Side-chain changes in a nanobody against an Actinomadura LysR protein

The target was a LysR substrate-binding domain-containing protein from Actinomadura: MAGGTPVWSEKNGSYVASRPSWKAPAEQIGTTRAVVRAAGPDGVALMPIAFMRIVPMLSADVHAVSPNHHYLSLVPAPPEFIEDRRLLNAAVRGPRSRKPGLEEFRRALGRVGVTVACTLPWDRRGIALLDAAGWTERKRIRMLVCSFPPKG

The starting nanobody, numbered sequentially along its chain, was: QVQLVESGGGLVQAGGSLRLSCAASGSIGSINAMGWYRQAPGKERELVAAISSGGSIEYADSVKGRFTISRDNAKNTVYLQMNSLKPEDTAVYYCNFFIALGDDEDGGFDFYWGKGTPVTVSS

Structure prediction before any mutation:
């Protein structure tokens, strides 16, 4: 049976019987759990969507910038709310994604209140953008490289 | 559904070589990156090597100069040439592909993992 989530188990044959169970691998769950801890109380985590979509399953008080890839197309919110989050998501999506400009990125981090921002280790342009934004405290958290807000 | 199949693992003496292969089959979205992780008993899974669709390559420091990652995009296959193997390279090696979730620009990418192929390097 699935271990506490609504995802398919390989032993359960009912709705996806002909396919291997699709659920977040333990490594992705463990990585997300560690980032949630690093985000701090009432924190806001920015990560590639593969990890952000796990956050709601792990915490009631730490929020992902975007908890799933449909969220921003469905939420009835002001354009600024949407644009900031699209911009932040693009920054950490992967090395081939178009990265936002530095100033708009820095402002979006502040307006959204991001407390931890993580990239894939090979997303050099994303890491460089966070570095340029002053997010220079950095550590490896399992599958991700995570940066933290500059101290005031 | 994407399935990843690793091959090429086995038992080899220190100083020897192995070549791992991993092929993806099924309906595949855009591939952002392909790579290899490894997990020794009692340790966390760690990145060994990754190659992005743009050609950028990343290696773990412990394998630089000994391992070479390569790809064949026509076959959706990633390779890991492992030379000068050491007992500390003993682990289960997992390939993964970082693949688009869908057609939506905001959909992003997710990891697909192989089942793993054991590599044992005897002294």
């Amino acid at each position: 049976m699935a271990g506490g989530t609504p995802v398919w188990s390989e032993k359960n044959g009912s709705y996806v019987a002909s396919r291997p169970s699709w659920k977040a691998p333990a490594e992705q769950i463990g990585t997300t759990r560690a980032v949630v801890r690093a985000a701090g109380p009432d924190g806001v985590a920015l990560m590639p969507i593969a990890f952000m979509r796990i956050v709601p399953m792990l915490s009631a008080d730490v929020h992902a910038v975007s908890p799933n890839h449909h969220y921003l197309s469905l939420v009835p919110a002001p354009p600024e709310f949407i644009e900031d989050r699209r911009l932040l998501n693009a920054a950490v999506r992967g090395p081939r994604s178009r990265k936002p400009g530095l100033e708009e990125f820095r402002r979006a981090l502040g307006r959204v209140g991001v407390t931890v921002a993580c990239t894939l280790p090979w997303d050099r342009r994303g890491i460089a953008l966070l570095d340029a934004a002053g997010w220079t405290e950095r550590k490896r958290i399992r599958m991700l490289v995570c940066s933290f807000p500059p101290k005031g | 559904q994407v399935q990843l199949v690793e091959s090429g693992g086995g038992l080899v003496q220190a100083g020897g070589s192995l070549r791992l292969s991993c092929a993806a089959s099924g309906s595949i979205g855009s591939i952002n990156a392909m790579g290899w992780y490894r997990q020794a008993p009692g340790k966390e899974r760690e990145l060994v090597a990754a190659i992005s669709s743009g050609g950028s390559i990343e290696y773990a420091d412990s394998v630089k100069g000994r391992f070479t990652i390569s790809r064949d995009n026509a076959k959706n296959t990633v390779y890991l040439q492992m030379n000068s193997l050491k007992p500390e390279d003993t682990a289960v090696y997992y390939c993964n592909f970082f693949i688009a979730l869908g057609d939506d620009e905001d959909g992003g990418f997710d990891f697909y993992w192989g089942k793993g192929t054991p590599v044992t390097v005897s002294s």

Every structure and every effect on binding reported here was predicted by computer rather than measured.

The first mutant carried N32->V in CDR1. The starting design served as the baseline and could not be placed reliably on the target, so N32 had no known partner. The mutant was predicted to be the weaker binder. Its placement was also uncertain, leaving no contacts to explain the drop.

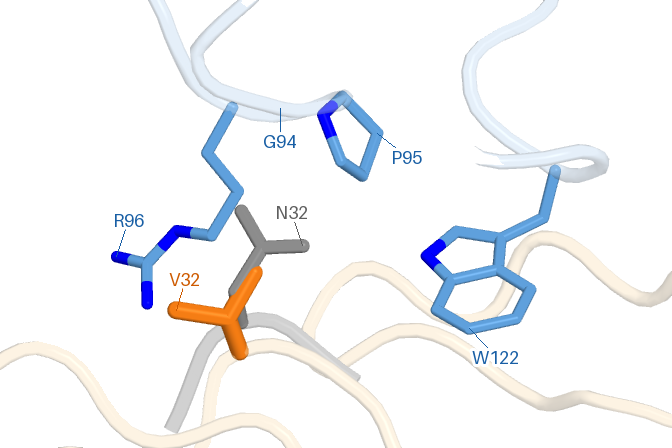
N32->V beside target G94, P95, R96 and W122, with the old side chain gray, the new one orange and target residues blue. Each close-up shows one of several predicted models, with close polar atoms joined by dashes; the text goes by what most predictions agree on, which may be fewer bonds.

F111->K put a positive charge in place of a CDR3 aromatic ring whose contacts were likewise unknown. It seemed to diminish predicted affinity. No dependable pose emerged, though lysine would be a poor replacement if the ring was normally buried.

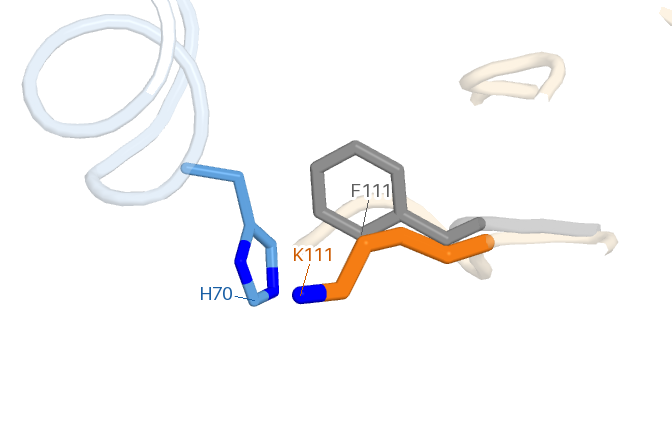
F111->K near target H70, with the old binder overlaid on the new pose.

F109->W enlarged another CDR3 ring with no established partner. The substitution impaired modelled binding. The complex remained too uncertain to show why.

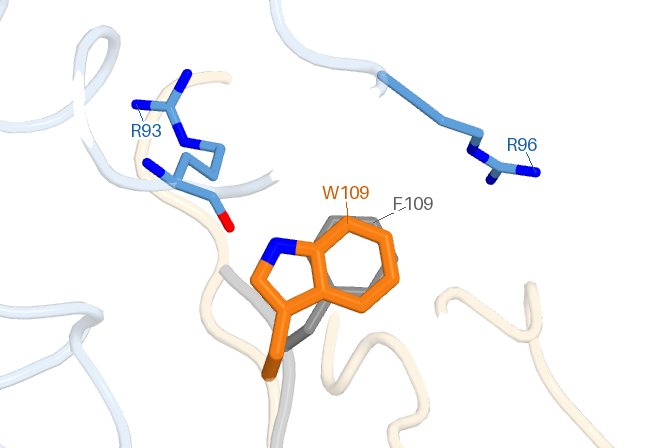
F109->W with target R93 and R96.

F98->I exchanged a third CDR3 phenylalanine, also without known contacts, for a branched aliphatic side chain. Predicted engagement with the target faded. Again there was no trustworthy pose to interpret, and the starting design remained the baseline.

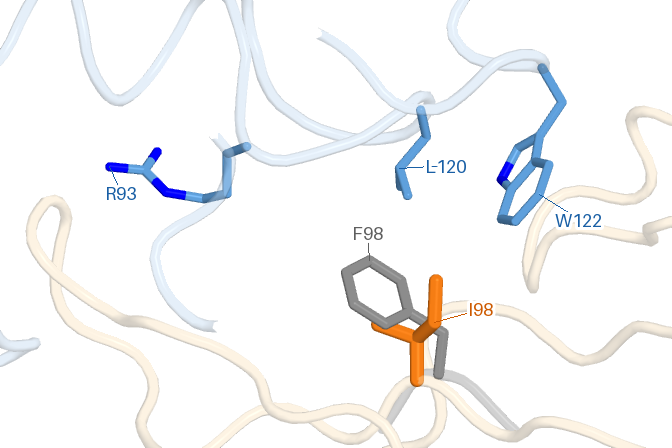
F98->I with target R93, L120 and W122.

N32->E returned to the unplaced CDR1 asparagine and introduced a negative charge. This mutant was predicted to be the stronger binder and became the baseline. The nanobody now had a credible pose, with E32 resting against target R96. An acid may suit this arginine-bearing loop better than asparagine or valine, although no salt bridge appeared.

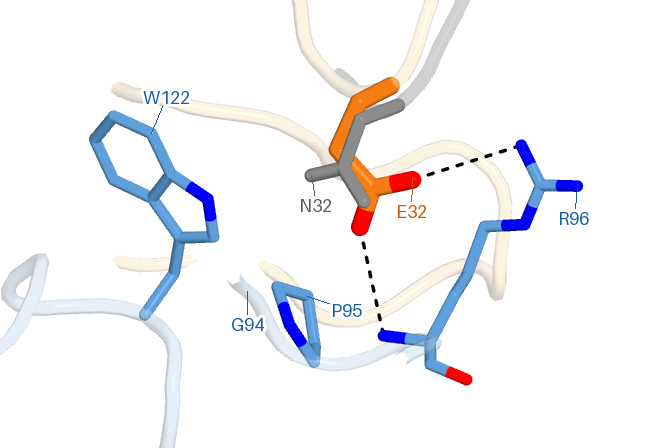
N32->E with target G94, P95, R96 and W122.

F98->Y added a hydroxyl to a CDR3 ring that now lay against target L120. It greatly enhanced predicted affinity and was carried forward. Y98 kept the L120 contact and formed a hydrogen bond to the backbone of target R93. Tyrosine probably suited the site by combining a ring with a polar tip, which neither phenylalanine nor isoleucine offered, though the bond came and went in later models.

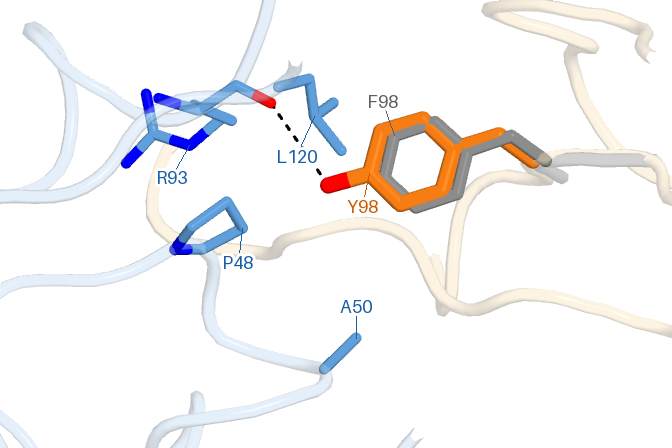
F98->Y with target P48, A50, R93 and L120.

D110->Y replaced a CDR3 aspartate that had a salt bridge to target R53, a hydrogen bond to Q28 and contact with A50. The substitution severely impaired modelled binding. The nanobody shifted, and Y110 lay against target R19 and R53, hydrogen bonding to both. Binder F111 reached target A50, but framework residues Y37, L47 and W113 lost contacts with target M143, W122 and Q28, respectively. A bulky neutral ring apparently could not hold the pose as the small acid had.

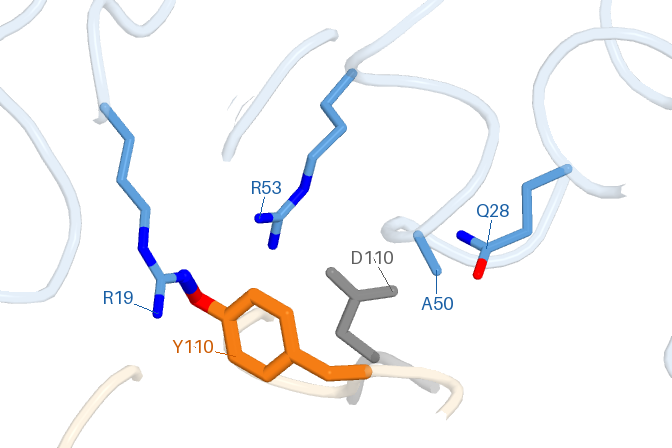
D110->Y with target R19, Q28, A50 and R53.

The next mutant combined I57->L in CDR2 with G107->N in CDR3. Both old residues made hydrogen bonds through their backbones, I57 to target R124 and G107 to target R93. Predicted engagement intensified, and both substitutions entered the baseline. L57 kept its bond, while N107 gave up the R93 bond and settled against target H69. Binder E58 lost touch with target W122, and binder D106 lost a salt bridge to target R86. The H69 contact may have helped, but this mutant alone could not separate the two substitutions.

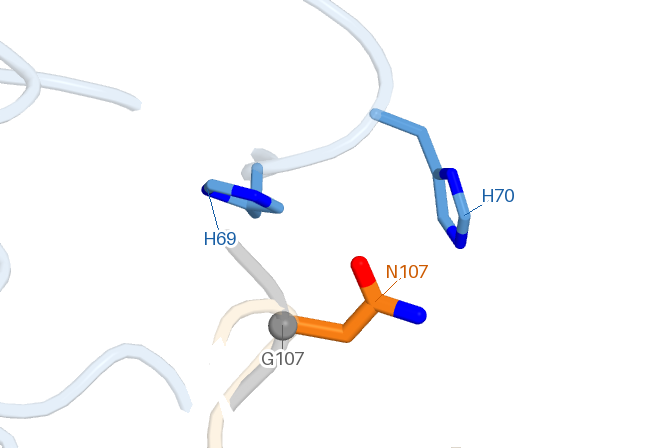
G107->N with target H69 and H70.

L57->R was then paired with D106->E in CDR3. L57 had its backbone bond to target R124, and D106 held target R93 by a salt bridge and a backbone hydrogen bond. The mutant was predicted to be neither stronger nor weaker, so the baseline stood. R57 made no lasting contact, and the longer E106 paired with target R86 instead. Binder E105 took over a backbone bond to R93, E32 touched target R96, and E58 traded target P121 for W122. These gains and losses may have cancelled.

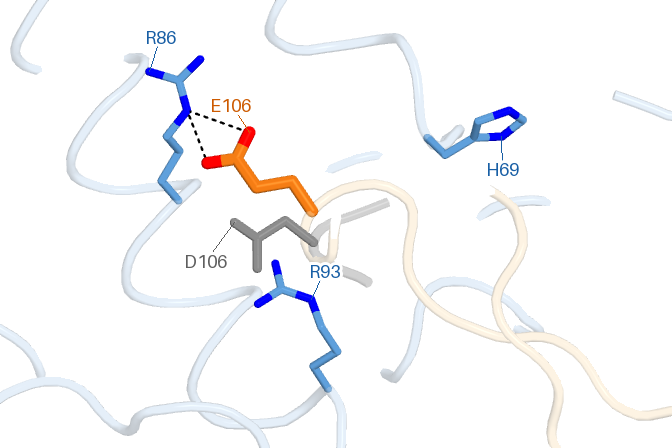
D106->E with target H69, R86 and R93.

L57->I came next, together with F109->L. L57 still bonded to target R124, and the F109 ring lay against target R93. The pair seemed to diminish predicted affinity. I57 kept the backbone bond, but L109 only grazed target I49, A50 and R93. Binder D106 lost its backbone bond to R93 and D110 left target A50, although E32 gained contact with target R96. A flat ring may cover an arginine better than leucine can, but either substitution could have contributed.

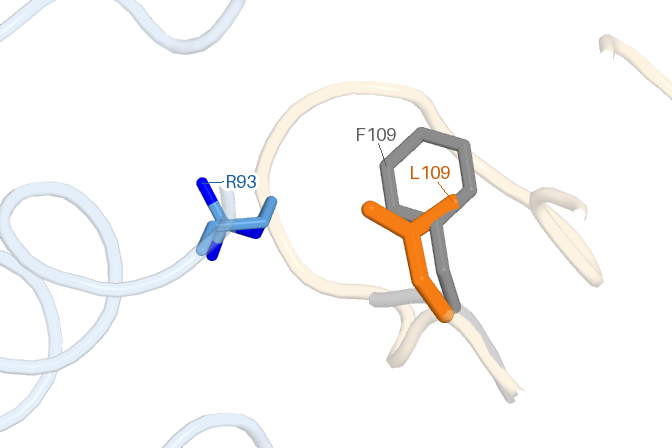
F109->L with target R93.

Y112->Q changed a CDR3 residue that had no persistent contact with the target. It improved modelled binding and joined the baseline. Q112 made no lasting contact either, while binder E58 regained target W122. The benefit may have been indirect, through the shape of the loop, but the contacts did not explain it.

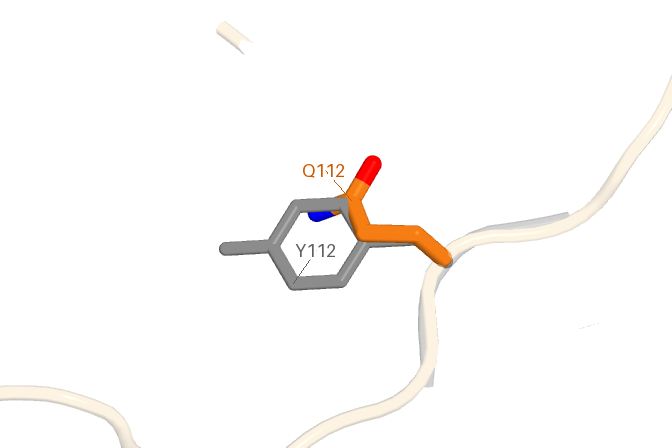
Y112->Q, with no target residue close enough to be drawn.

E32->N restored the original CDR1 residue where glutamate now rested on target P95. Predicted engagement faded. N32 merely brushed target G94, P95, R96 and W122, and the return of binder Y98's bond to target R93 did not compensate. As with the earlier mutants here, glutamate's reach or charge appeared to matter.

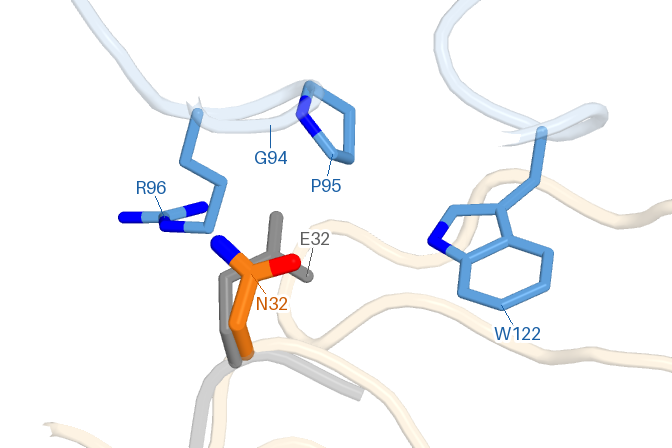
E32->N with target G94, P95, R96 and W122.

G108->R placed a long, positive side chain at a CDR3 glycine that had only skimmed target I49 and R93. This mutant was predicted to be the weaker binder. R108 lay against target I49 and H69 and hydrogen bonded to H69. However, binder L47 and E58 both lost target W122, and D106 lost its salt bridge to target R93. The added bulk and charge probably unsettled more valuable contacts than they created.

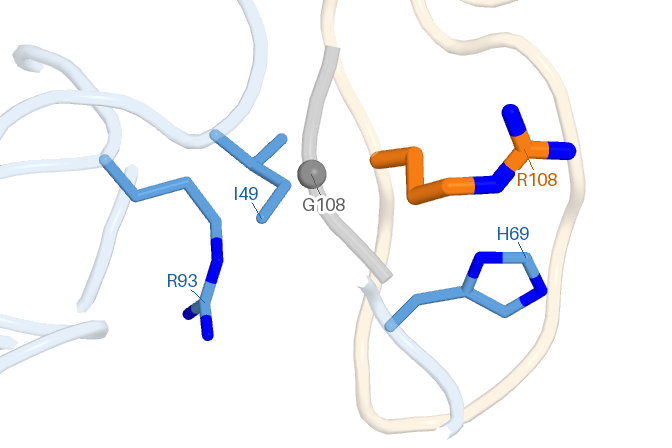
G108->R with target I49, H69 and R93.

L57->I was also tried alone, at the CDR2 residue whose backbone bonded to target R124. It seemed to leave predicted affinity intact, and L57 stayed. I57 had no persistent contact in this model, suggesting that the bond was dispensable. This near-neutral swap also pointed to G107->N as the likelier source of the earlier paired gain, and to F109->L as the likelier source of the paired loss.

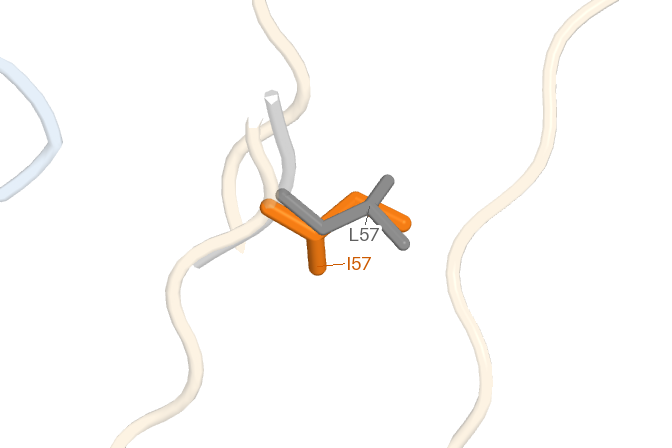
L57->I, with no target residue near enough to be shown.

D110->G removed the CDR3 side chain that engaged target Q28, A50 and R53. It severely impaired modelled binding. G110 barely reached A50, and binder E58 lost target W122. A new salt bridge from binder R45 to target E27, and contacts from binder Y98 and E105 to target R93, did not make up the loss. Since both tyrosine and glycine fared so poorly, the aspartate's charge and hydrogen bonding probably anchored the loop.

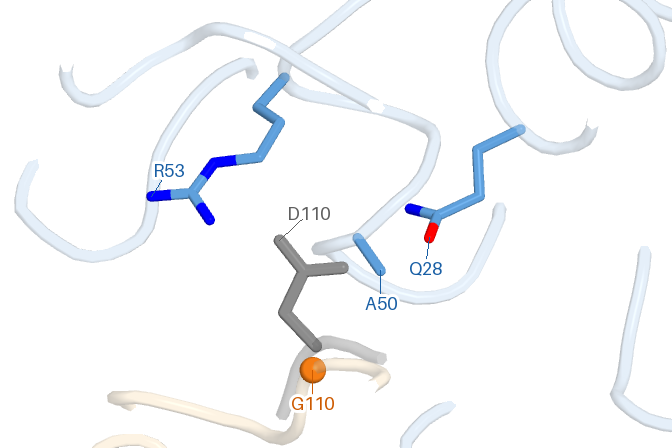
D110->G with target Q28, A50 and R53.

The best design carried N32->E, I57->L, F98->Y, G107->N and Y112->Q. It had a confidently modelled interface and was predicted to bind far better than the start: QVQLVESGGGLVQAGGSLRLSCAASGSIGSIEAMGWYRQAPGKERELVAAISSGGSLEYADSVKGRFTISRDNAKNTVYLQMNSLKPEDTAVYYCNFYIALGDDEDNGFDFQWGKGTPVTVSS

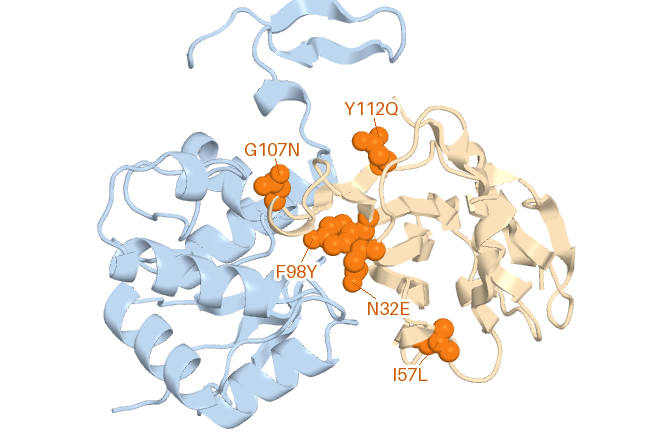
The final complex, with the target pale blue, the binder pale orange and side chains that differ from the start as orange spheres.

Overall, the predictions favored an acidic, aromatic CDR3 against this arginine-rich target. The clearest preferences were aspartate at binder position 110, facing target R53 and Q28, and tyrosine at 98, against target L120. They also favored glutamate at 32 beside target P95 and R96, glycine at 108, glutamine over tyrosine at 112, and probably asparagine at 107 by target H69 and phenylalanine at 109 on target R93. Position 57 appeared tolerant.

In the final model, binder F111 sat among target Q28, F51, L120, W122 and M143, while binder D106 and E58 paired with target R93 and R124. Framework residues Y37, L47 and W113 added nonpolar packing around target W122 and M143, though they were never varied. The predictions argued against losing the acid at 110, shortening residue 32, putting arginine at 108 or lysine at 111, and adding new contacts at the expense of established ones.